# Nanobody changes at a helical site on a pentatricopeptide protein

A tyrosine on one of the target's helices stood at the heart of this site, with leucine and methionine side chains, several charged residues and a pair of serines also lining the surface. The target was a putative pentatricopeptide protein from Rosaceae, possibly a single domain of it, and the binder was a nanobody. All structures and binding effects described here were predicted by computation, and none was measured.

Target sequence: MQELKIHPTEETFTCMINVYSSLGMFRNITFLWGDMKRNMDNGNLVVSRDLYEYLLLNFVRGGYFERVMEVINYMKEHSMFADKWMYRSEFLKLHKNLYRNLKASEARTYAQRKRLEYVQAFRKWVGID

Starting nanobody: QVQLQESGGGLVQAGDSLRLSCTTSGSLFRFLEMGWFRQAPGEEREFGASINFVGRTKYADSVKGRFTISRDNAKNTVYLQMNSLKAEDTAVYYCAAKFPGRGGYPFNAEYWGQGTQVTVSS

This is the structural model for those sequences.
Amino acid sequence: MQELKIHPTEETFTCMINVYSSLGMFRNITFLWGDMKRNMDNGNLVVSRDLYEYLLLNFVRGGYFERVMEVINYMKEHSMFADKWMYRSEFLKLHKNLYRNLKASEARTYAQRKRLEYVQAFRKWVGID
Amino acid sequence: QVQLQESGGGLVQAGDSLRLSCTTSGSLFRFLEMGWFRQAPGEEREFGASINFVGRTKYADSVKGRFTISRDNAKNTVYLQMNSLKAEDTAVYYCAAKFPGRGGYPFNAEYWGQGTQVTVSS
């Protein structure tokens, strides 16, 4: 069957993630993840274990804990398991105050409550709680 | 966890060449920026060379033209080829790594090896 579209490869996404990571543009990586999910669902992309882990690292560094839990679930569905120690270490280095502040403030908005839920889920996953 | 192990240090004569290697543990080597630093006796650790994920290199002026940094992602290894060695190159050489992000000058390392001694006799 002849396709009229060009589909990004794993190497294409890797290159874009590296560029955004180098610039600290972690939000843009969440948009790339959206595109990756669509290409995986359509059968046009296979993601390696090391690229999943690199996404995890970037989302932890960027504070995108909903995306972190999402990537963890995708890895689990493909029988891939992350080394939790790195992500635990990154969280304690970069986001310890975020968790304290969210918990102390009673998470007043829907968005803040959702963020707290995902941070708590992540903390359980890495073995802090 | 990222762990770095240097090898290839030793005693050489001025004008000789020496190649250092640094092997990295873990699954994320191909995303790391890698570097070499050195520390002479009684001095601060100083930047020597770095190589980013696409192979772009940077060198300190004191080693430019004599040292070459390279990487082999298949072996999780970064190399420092040191040519035309001088007595002032005598130092402990450290492998360093970081993930991409906002940089510190010259190379804001997150991970360090234990170091390997290079001694250049005149």
């Amino acid at each position: 069957m002849q396709e009229l579209k060009i589909h990004p490869t794993e190497e294409t996404f890797t290159c874009m993630i590296n560029v955004y990571s180098s610039l600290g543009m972690f939000r843009n990586i969440t948009f790339l993840w959206g595109d990756m999910k669509r290409n995986m669902d359509n059968g046009n992309l296979v993601v390696s274990r090391d690229l999943y882990e690199y996404l995890l690292l970037n989302f932890v560094r960027g504070g995108y804990f909903e995306r972190v839990m999402e990537v963890i679930n995708y890895m689990k569905e493909h029988s891939m398991f992350a080394d939790k120690w790195m992500y635990r270490s990154e969280f304690l280095k970069l986001h310890k105050n975020l968790y304290r502040n969210l918990k102390a403030s009673e998470a007043r908005t829907y968005a803040q409550r959702k963020r707290l839920e995902y941070v708590q889920a992540f903390r359980k996953w890495v073995g802090i709680d | 966890q990222v762990q770095l192990q240097e090898s290839g240090g030793g005693l050489v004569q001025a004008g000789d060449s020496l190649r250092l290697s640094c092997t990295t543990s873990g699954s994320l080597f191909r995303f790391l920026e890698m570097g070499w630093f050195r520390q002479a006796p009684g001095e601060e650790r100083e930047f020597g060379a770095s190589i980013n994920f696409v192979g772009r290199t940077k060198y300190a002026d004191s080693v430019k033209g004599r040292f070459t940094i390279s990487r082999d992602n298949a072996k999780n290894t970064v190399y420092l080829q040191m040519n035309s060695l001088k007595a002032e190159d005598t130092a402990v050489y450290y492998c360093a790594a970081k993930f991409p992000g906002r940089g510190g000058y010259p190379f804001n390392a997150e991970y360090w090896g234990q170091g390997t001694q290079v001694t250049v006799s005149s």

In the starting model, the binder's CDR1 loop placed Leu28 and Phe31 against target Tyr54, while CDR3 reached target Ser21, Ser22 and Arg61. Numbering runs sequentially along each chain and follows no antibody scheme. Each mutant was made from the incumbent, the best design at that point, and compared with it.

## Valine in place of Leu28

Following this CDR1 change, predicted binding was greatly reduced. The leucine had rested against target Glu53, Tyr54 and Met86, whereas the mutant could not be placed reliably on the target. Valine is shorter and branches next to the backbone, so it probably could not fill the same space.

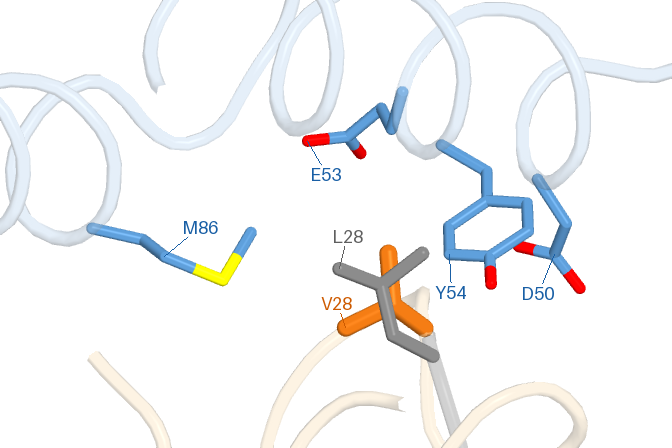
Valine (new, orange) in place of Leu28 (old, gray), with target Asp50, Glu53, Tyr54 and Met86 in blue. Here and below, any dashes link polar atoms that lie close in one sampled model; the description keeps to bonds found in a majority of the models.

## Serines in place of Glu33 and Glu110

This mutant was expected to bind far more weakly than the incumbent, and its position on the target was uncertain. Binder Glu33 in CDR1 had made no consistent contact, but Glu110 in CDR3 had formed salt bridges with target Arg61 and Lys93. Losing them may have outweighed any relief from the like charge of target Glu90, although the two changes were not separated.

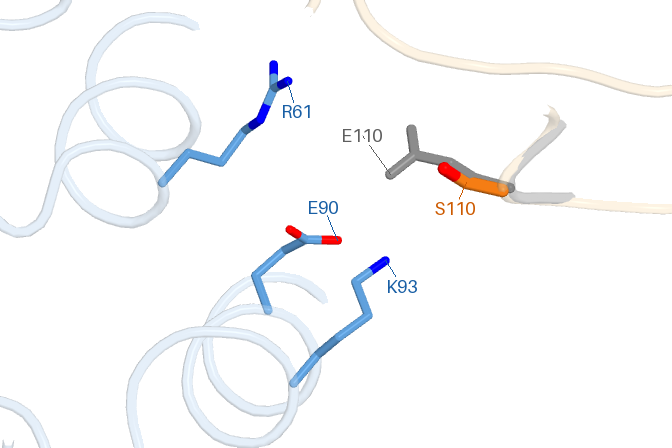
Serine in place of Glu110, with target Arg61, Glu90 and Lys93.

## Tyrosine in place of Ser27, arginine in place of Leu28, leucine in place of Gly101

Consider this combination, which sharply worsened modelled binding and gave no dependable complex. Binder Ser27 had hydrogen-bonded to target Glu53, and binder Gly101 had shared a backbone hydrogen bond with target Ser21. A charge in the largely nonpolar seat of binder Leu28 was one plausible cause, but either of the other changes could have contributed.

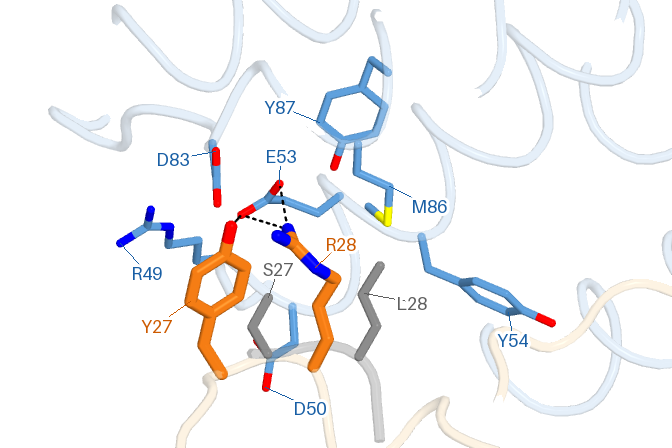
Arginine in place of Leu28 and tyrosine in place of Ser27, with target residues including Glu53, Tyr54 and Met86.

## Glycine in place of Arg30, serines in place of Arg102 and Glu110

After these changes, predicted binding fell steeply, and no convincing arrangement emerged. Binder Arg30 in CDR1 had paired with target Glu10 and Asp50, while binder Arg102 had no regular partner. With binder Glu110 also gone, two loops lost their salt-bridging side chains together, which probably accounted for the decline.

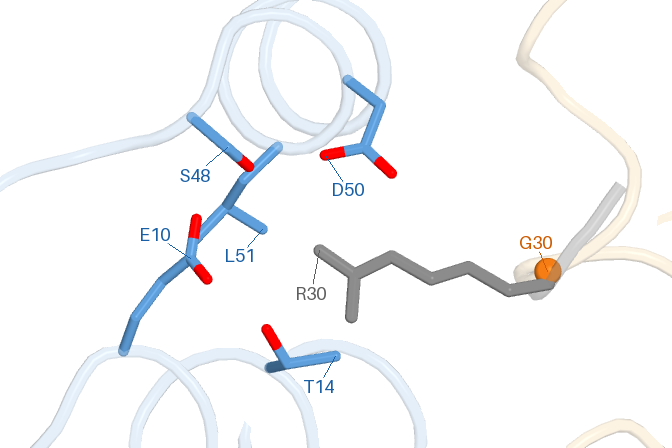
Glycine in place of Arg30, with the mutant laid onto the earlier pose beside target Glu10, Ser48 and Asp50.

## Methionine in place of Phe53, valine in place of Pro100, leucine in place of Arg102

The mutant was predicted to bind more weakly than the incumbent. In CDR2, methionine kept the phenylalanine's contact with target Asn18, and binder position 102 stayed unengaged. The proline had lain against target Ser21 and Ser22, its backbone hydrogen-bonded to the former, but valine only grazed Ser22. Binder Gly101 also lost its backbone bond, suggesting that the proline ring had helped to shape CDR3.

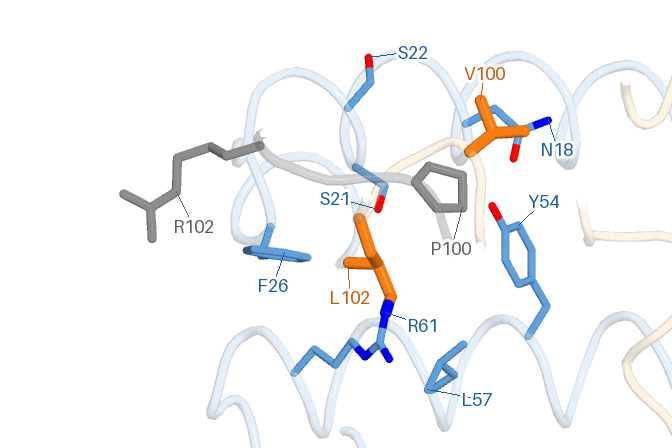
Valine in place of Pro100 and leucine in place of Arg102, with target residues including Asn18, Ser21 and Ser22.

## Tyrosine in place of Gly101, asparagine in place of Gly103, alanine in place of Pro106

Take these three CDR3 changes, which improved computed binding and were carried forward in a new incumbent. Binder position 101 traded its backbone bond to target Ser21 for packing against target Phe26 and Arg61, both good partners for an aromatic ring. The asparagine settled against target Ser22 with a backbone hydrogen bond, while the alanine had no lasting contact. Binder Phe99 gained packing with target Tyr54, and binder Pro100 lost its packing with target Ser21. No single change could be credited.

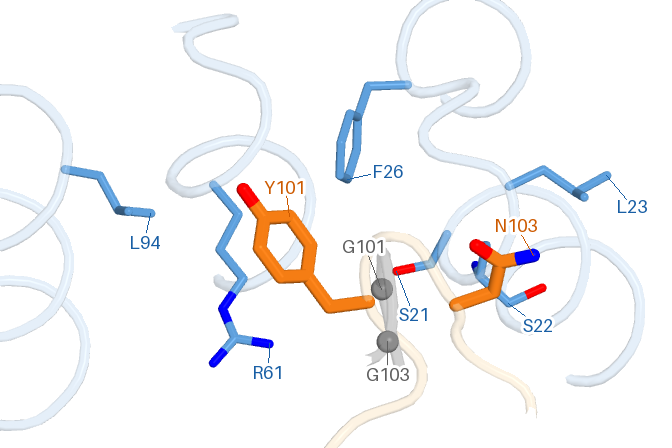
Tyrosine in place of Gly101 and asparagine in place of Gly103, with target residues including Ser22, Phe26 and Arg61.

## Histidine in place of Arg30

Following this change, predicted binding was reduced. The arginine had formed salt bridges with target Glu10 and Asp50 and a hydrogen bond with target Ser48. Histidine merely leaned on that aspartate. Being shorter and mostly uncharged, it was presumably a poor match for the acidic patch.

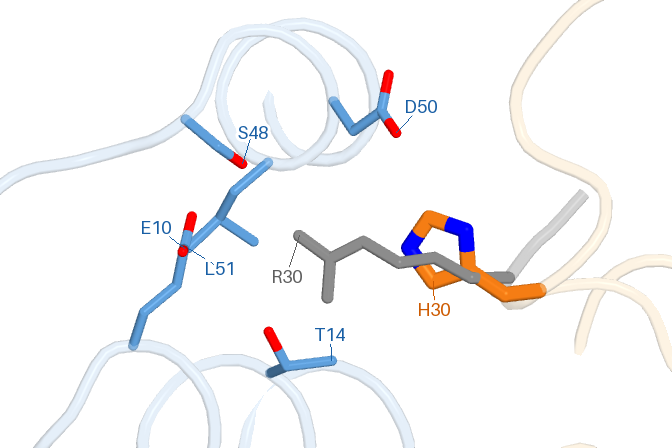
Histidine in place of Arg30, with target residues including Glu10, Ser48 and Asp50.

## Tryptophan in place of Tyr101, isoleucine in place of Glu110

This mutant was expected to show weaker binding than the incumbent. Tryptophan left target Phe26, kept target Arg61, and added contact with target Leu57 and a hydrogen bond to target Ser21. Isoleucine gave up the salt bridge to target Arg61, which also lost contact with binder Phe99. The looser hold on that arginine may have outweighed the gains, but tryptophan's own effect remained unknown.

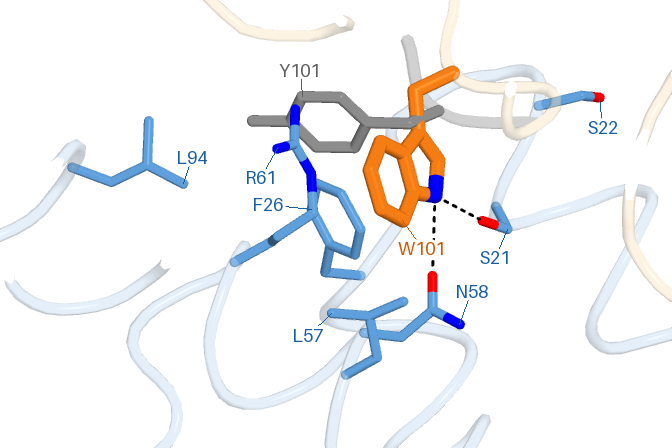
Tryptophan in place of Tyr101, with target residues including Ser21, Phe26, Leu57 and Arg61.

## Lysine in place of Arg30, leucine in place of Pro100

Consider this pair, which greatly worsened modelled binding and left the binder without a reliable placement. Lysine kept the charge but lacked the broad guanidinium group suited to engaging target Glu10, Ser48 and Asp50 together. Leucine removed the proline's backbone constraint beside target Asn18, Ser21 and Ser22. Either loss could have been responsible.

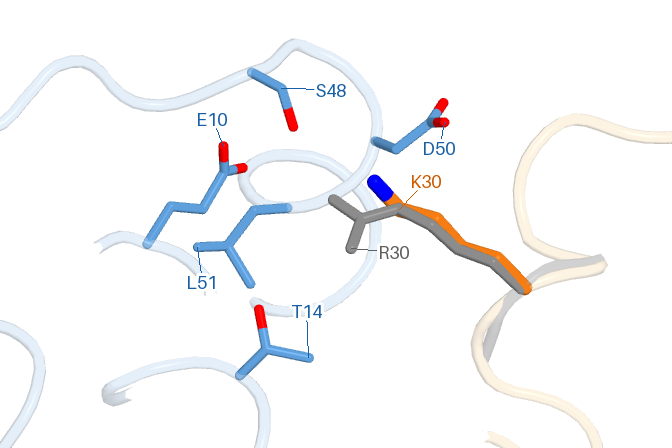
Lysine in place of Arg30, with target residues including Glu10, Ser48 and Asp50.

## Leucine in place of Phe53, serine in place of Arg102, arginine in place of Tyr105

With these changes, predicted binding declined. Leucine still touched target Asn18 but no longer reached target Cys15. In this incumbent, binder Arg102 lay against target Gly24 and shared a backbone hydrogen bond with target Ser21, and serine did neither. Binder position 105 had no steady partner before or after, while binder Asn103 lost its packing with target Ser22. A less settled CDR3 was one possible explanation.

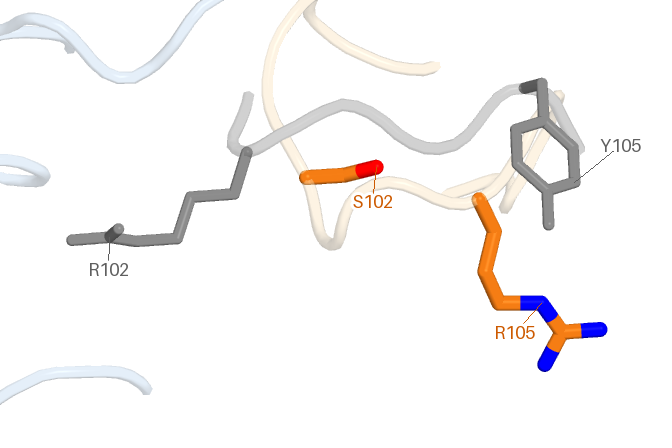
Serine in place of Arg102 and arginine in place of Tyr105, with the old binder laid onto the new pose and no target residue near enough to draw.

## Arginine in place of Ser27, valine in place of Phe31, tyrosine in place of Phe99

The mutant was predicted to bind much more weakly than the incumbent, and no trustworthy complex emerged. Binder Ser27 had only brushed the target, but binder Phe31 had covered target Thr14, Asp50, Leu51 and Tyr54, and binder Phe99 had met target Tyr54, Leu57, Arg61 and Met86. Removing one ring and adding a hydroxyl to the other may have disrupted this core, though no change was tested alone.

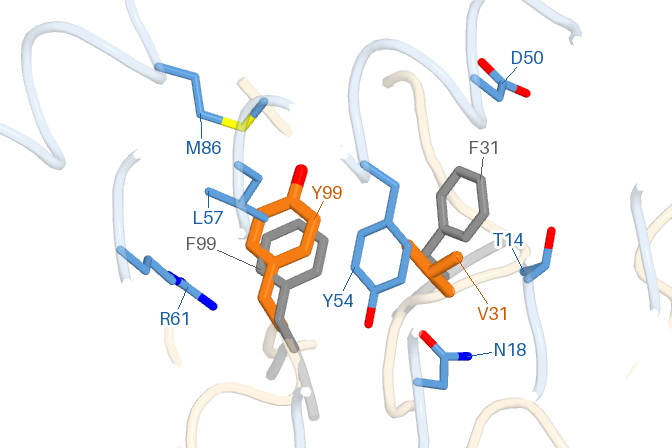
Tyrosine in place of Phe99 and valine in place of Phe31, with target residues including Thr14, Tyr54, Leu57 and Met86.

## Phenylalanine in place of Leu28, histidine in place of Arg30, serine in place of Phe53

Take this set, which worsened computed binding. The new phenylalanine kept target Glu53 and Met86 but lost target Asp50 and Tyr54, and the histidine held no consistent contact. Serine hydrogen-bonded to target Asn18. Since the same histidine had been unfavorable alone, the missing salt bridges probably contributed.

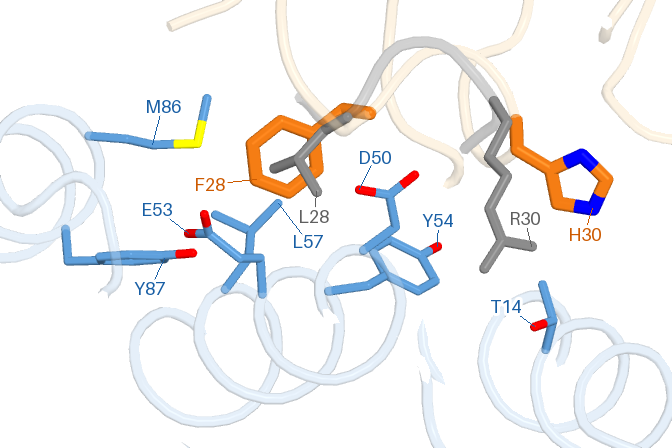
Phenylalanine in place of Leu28 and histidine in place of Arg30, with target residues including Asp50, Glu53, Tyr54 and Met86.

## Glycine in place of Lys98

Following this CDR3 change, predicted binding was enhanced, and the mutant became the incumbent. Neither lysine nor glycine steadily touched the target. Further along the loop, however, binder Arg102 gained packing with target Phe26, and binder Gly104 gained a backbone hydrogen bond with target Ser22. Glycine's conformational freedom may have let the loop fit more closely.

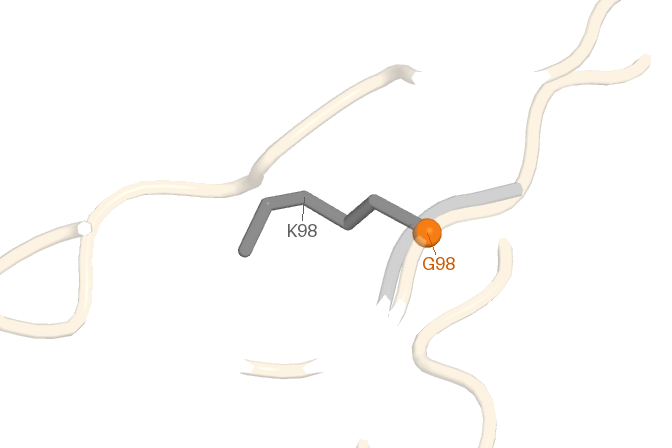
Glycine in place of Lys98, with no target residue near enough to draw.

## Aspartate in place of Glu110

The aspartate mutant was expected to bind far more weakly than the incumbent and could not be positioned with confidence. The glutamate had formed a salt bridge with target Arg61. Aspartate carries the same charge on a chain one carbon shorter, so reach appeared to matter here.

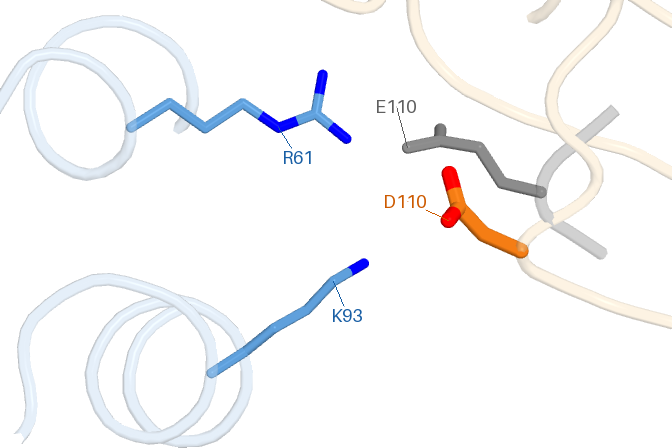
Aspartate in place of Glu110, with target Arg61 and Lys93.

## Valine in place of Phe53, histidine in place of Tyr101, leucine in place of Gly104

Consider these changes, which lowered modelled binding. Valine scarcely reached target Asn18, histidine exchanged packing with target Phe26 and Arg61 for a glancing contact with target Ser22, and leucine lost the glycine's backbone bond to that serine. Binder Arg102 gained contact with target Leu23, but both it and binder Pro100 lost hydrogen bonds to target Ser21, suggesting a wider disturbance of CDR3.

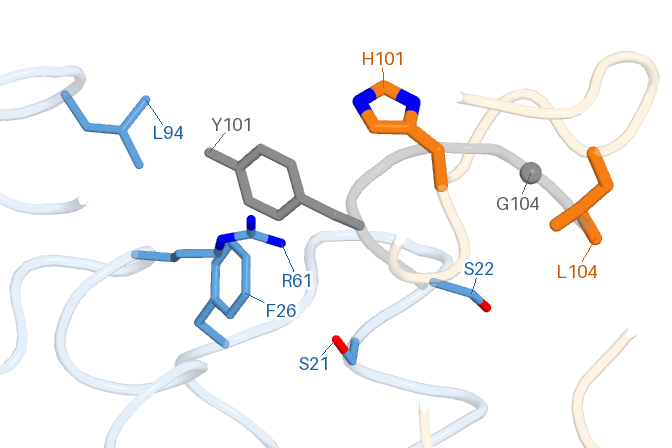
Histidine in place of Tyr101 and leucine in place of Gly104, with target residues including Ser21, Ser22, Phe26 and Arg61.

## Glycine in place of Phe53, serine in place of Tyr105

After these two changes, predicted binding improved, and both were kept. The phenylalanine had lain against target Cys15 and Asn18, and the tyrosine had by then come to rest on target Ser22 and Leu23. Neither replacement made a steady contact, so the contacts did not explain the gain.

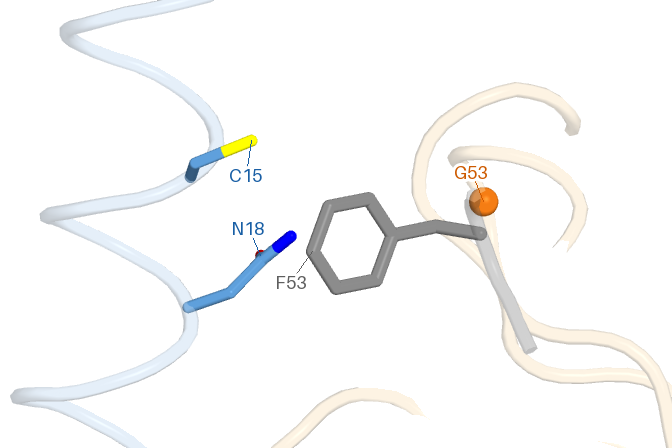
Glycine in place of Phe53, with target Cys15 and Asn18.

## The resulting design and what the target favored

That mutant was the best overall, with a confidently modelled interface and far better predicted binding than the starting nanobody. It carried glycines in place of Phe53 and Lys98, tyrosine in place of Gly101, asparagine in place of Gly103, serine in place of Tyr105 and alanine in place of Pro106.

Final nanobody: QVQLQESGGGLVQAGDSLRLSCTTSGSLFRFLEMGWFRQAPGEEREFGASINGVGRTKYADSVKGRFTISRDNAKNTVYLQMNSLKAEDTAVYYCAAGFPYRNGSAFNAEYWGQGTQVTVSS

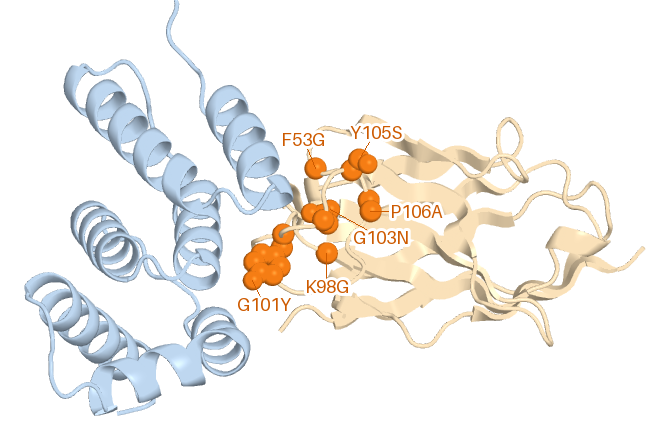
The whole final complex, with the target pale blue, the binder pale orange and side chains that differ from the start as orange spheres.

The predictions favored a nonpolar core of binder Leu28, Phe31 and Phe99 around target Tyr54, supported by long charged side chains: binder Arg30 for target Glu10 and Asp50, and binder Glu110 for target Arg61. Single changes supported the choices at binder positions 28, 30 and 110, while the case for the phenylalanines rested on their contacts and one combined mutant.

In CDR3, the favored designs had proline at 100, tyrosine at 101 against target Phe26 and Arg61, and a backbone that hydrogen-bonded to target Ser21 and Ser22, apparently helped by glycine at binder position 98. Small residues at binder positions 53 and 105 were favored as a pair. The predictions argued against disturbing that backbone network and, most clearly, against shortening binder Leu28, Arg30 or Glu110, even to a chemically similar residue.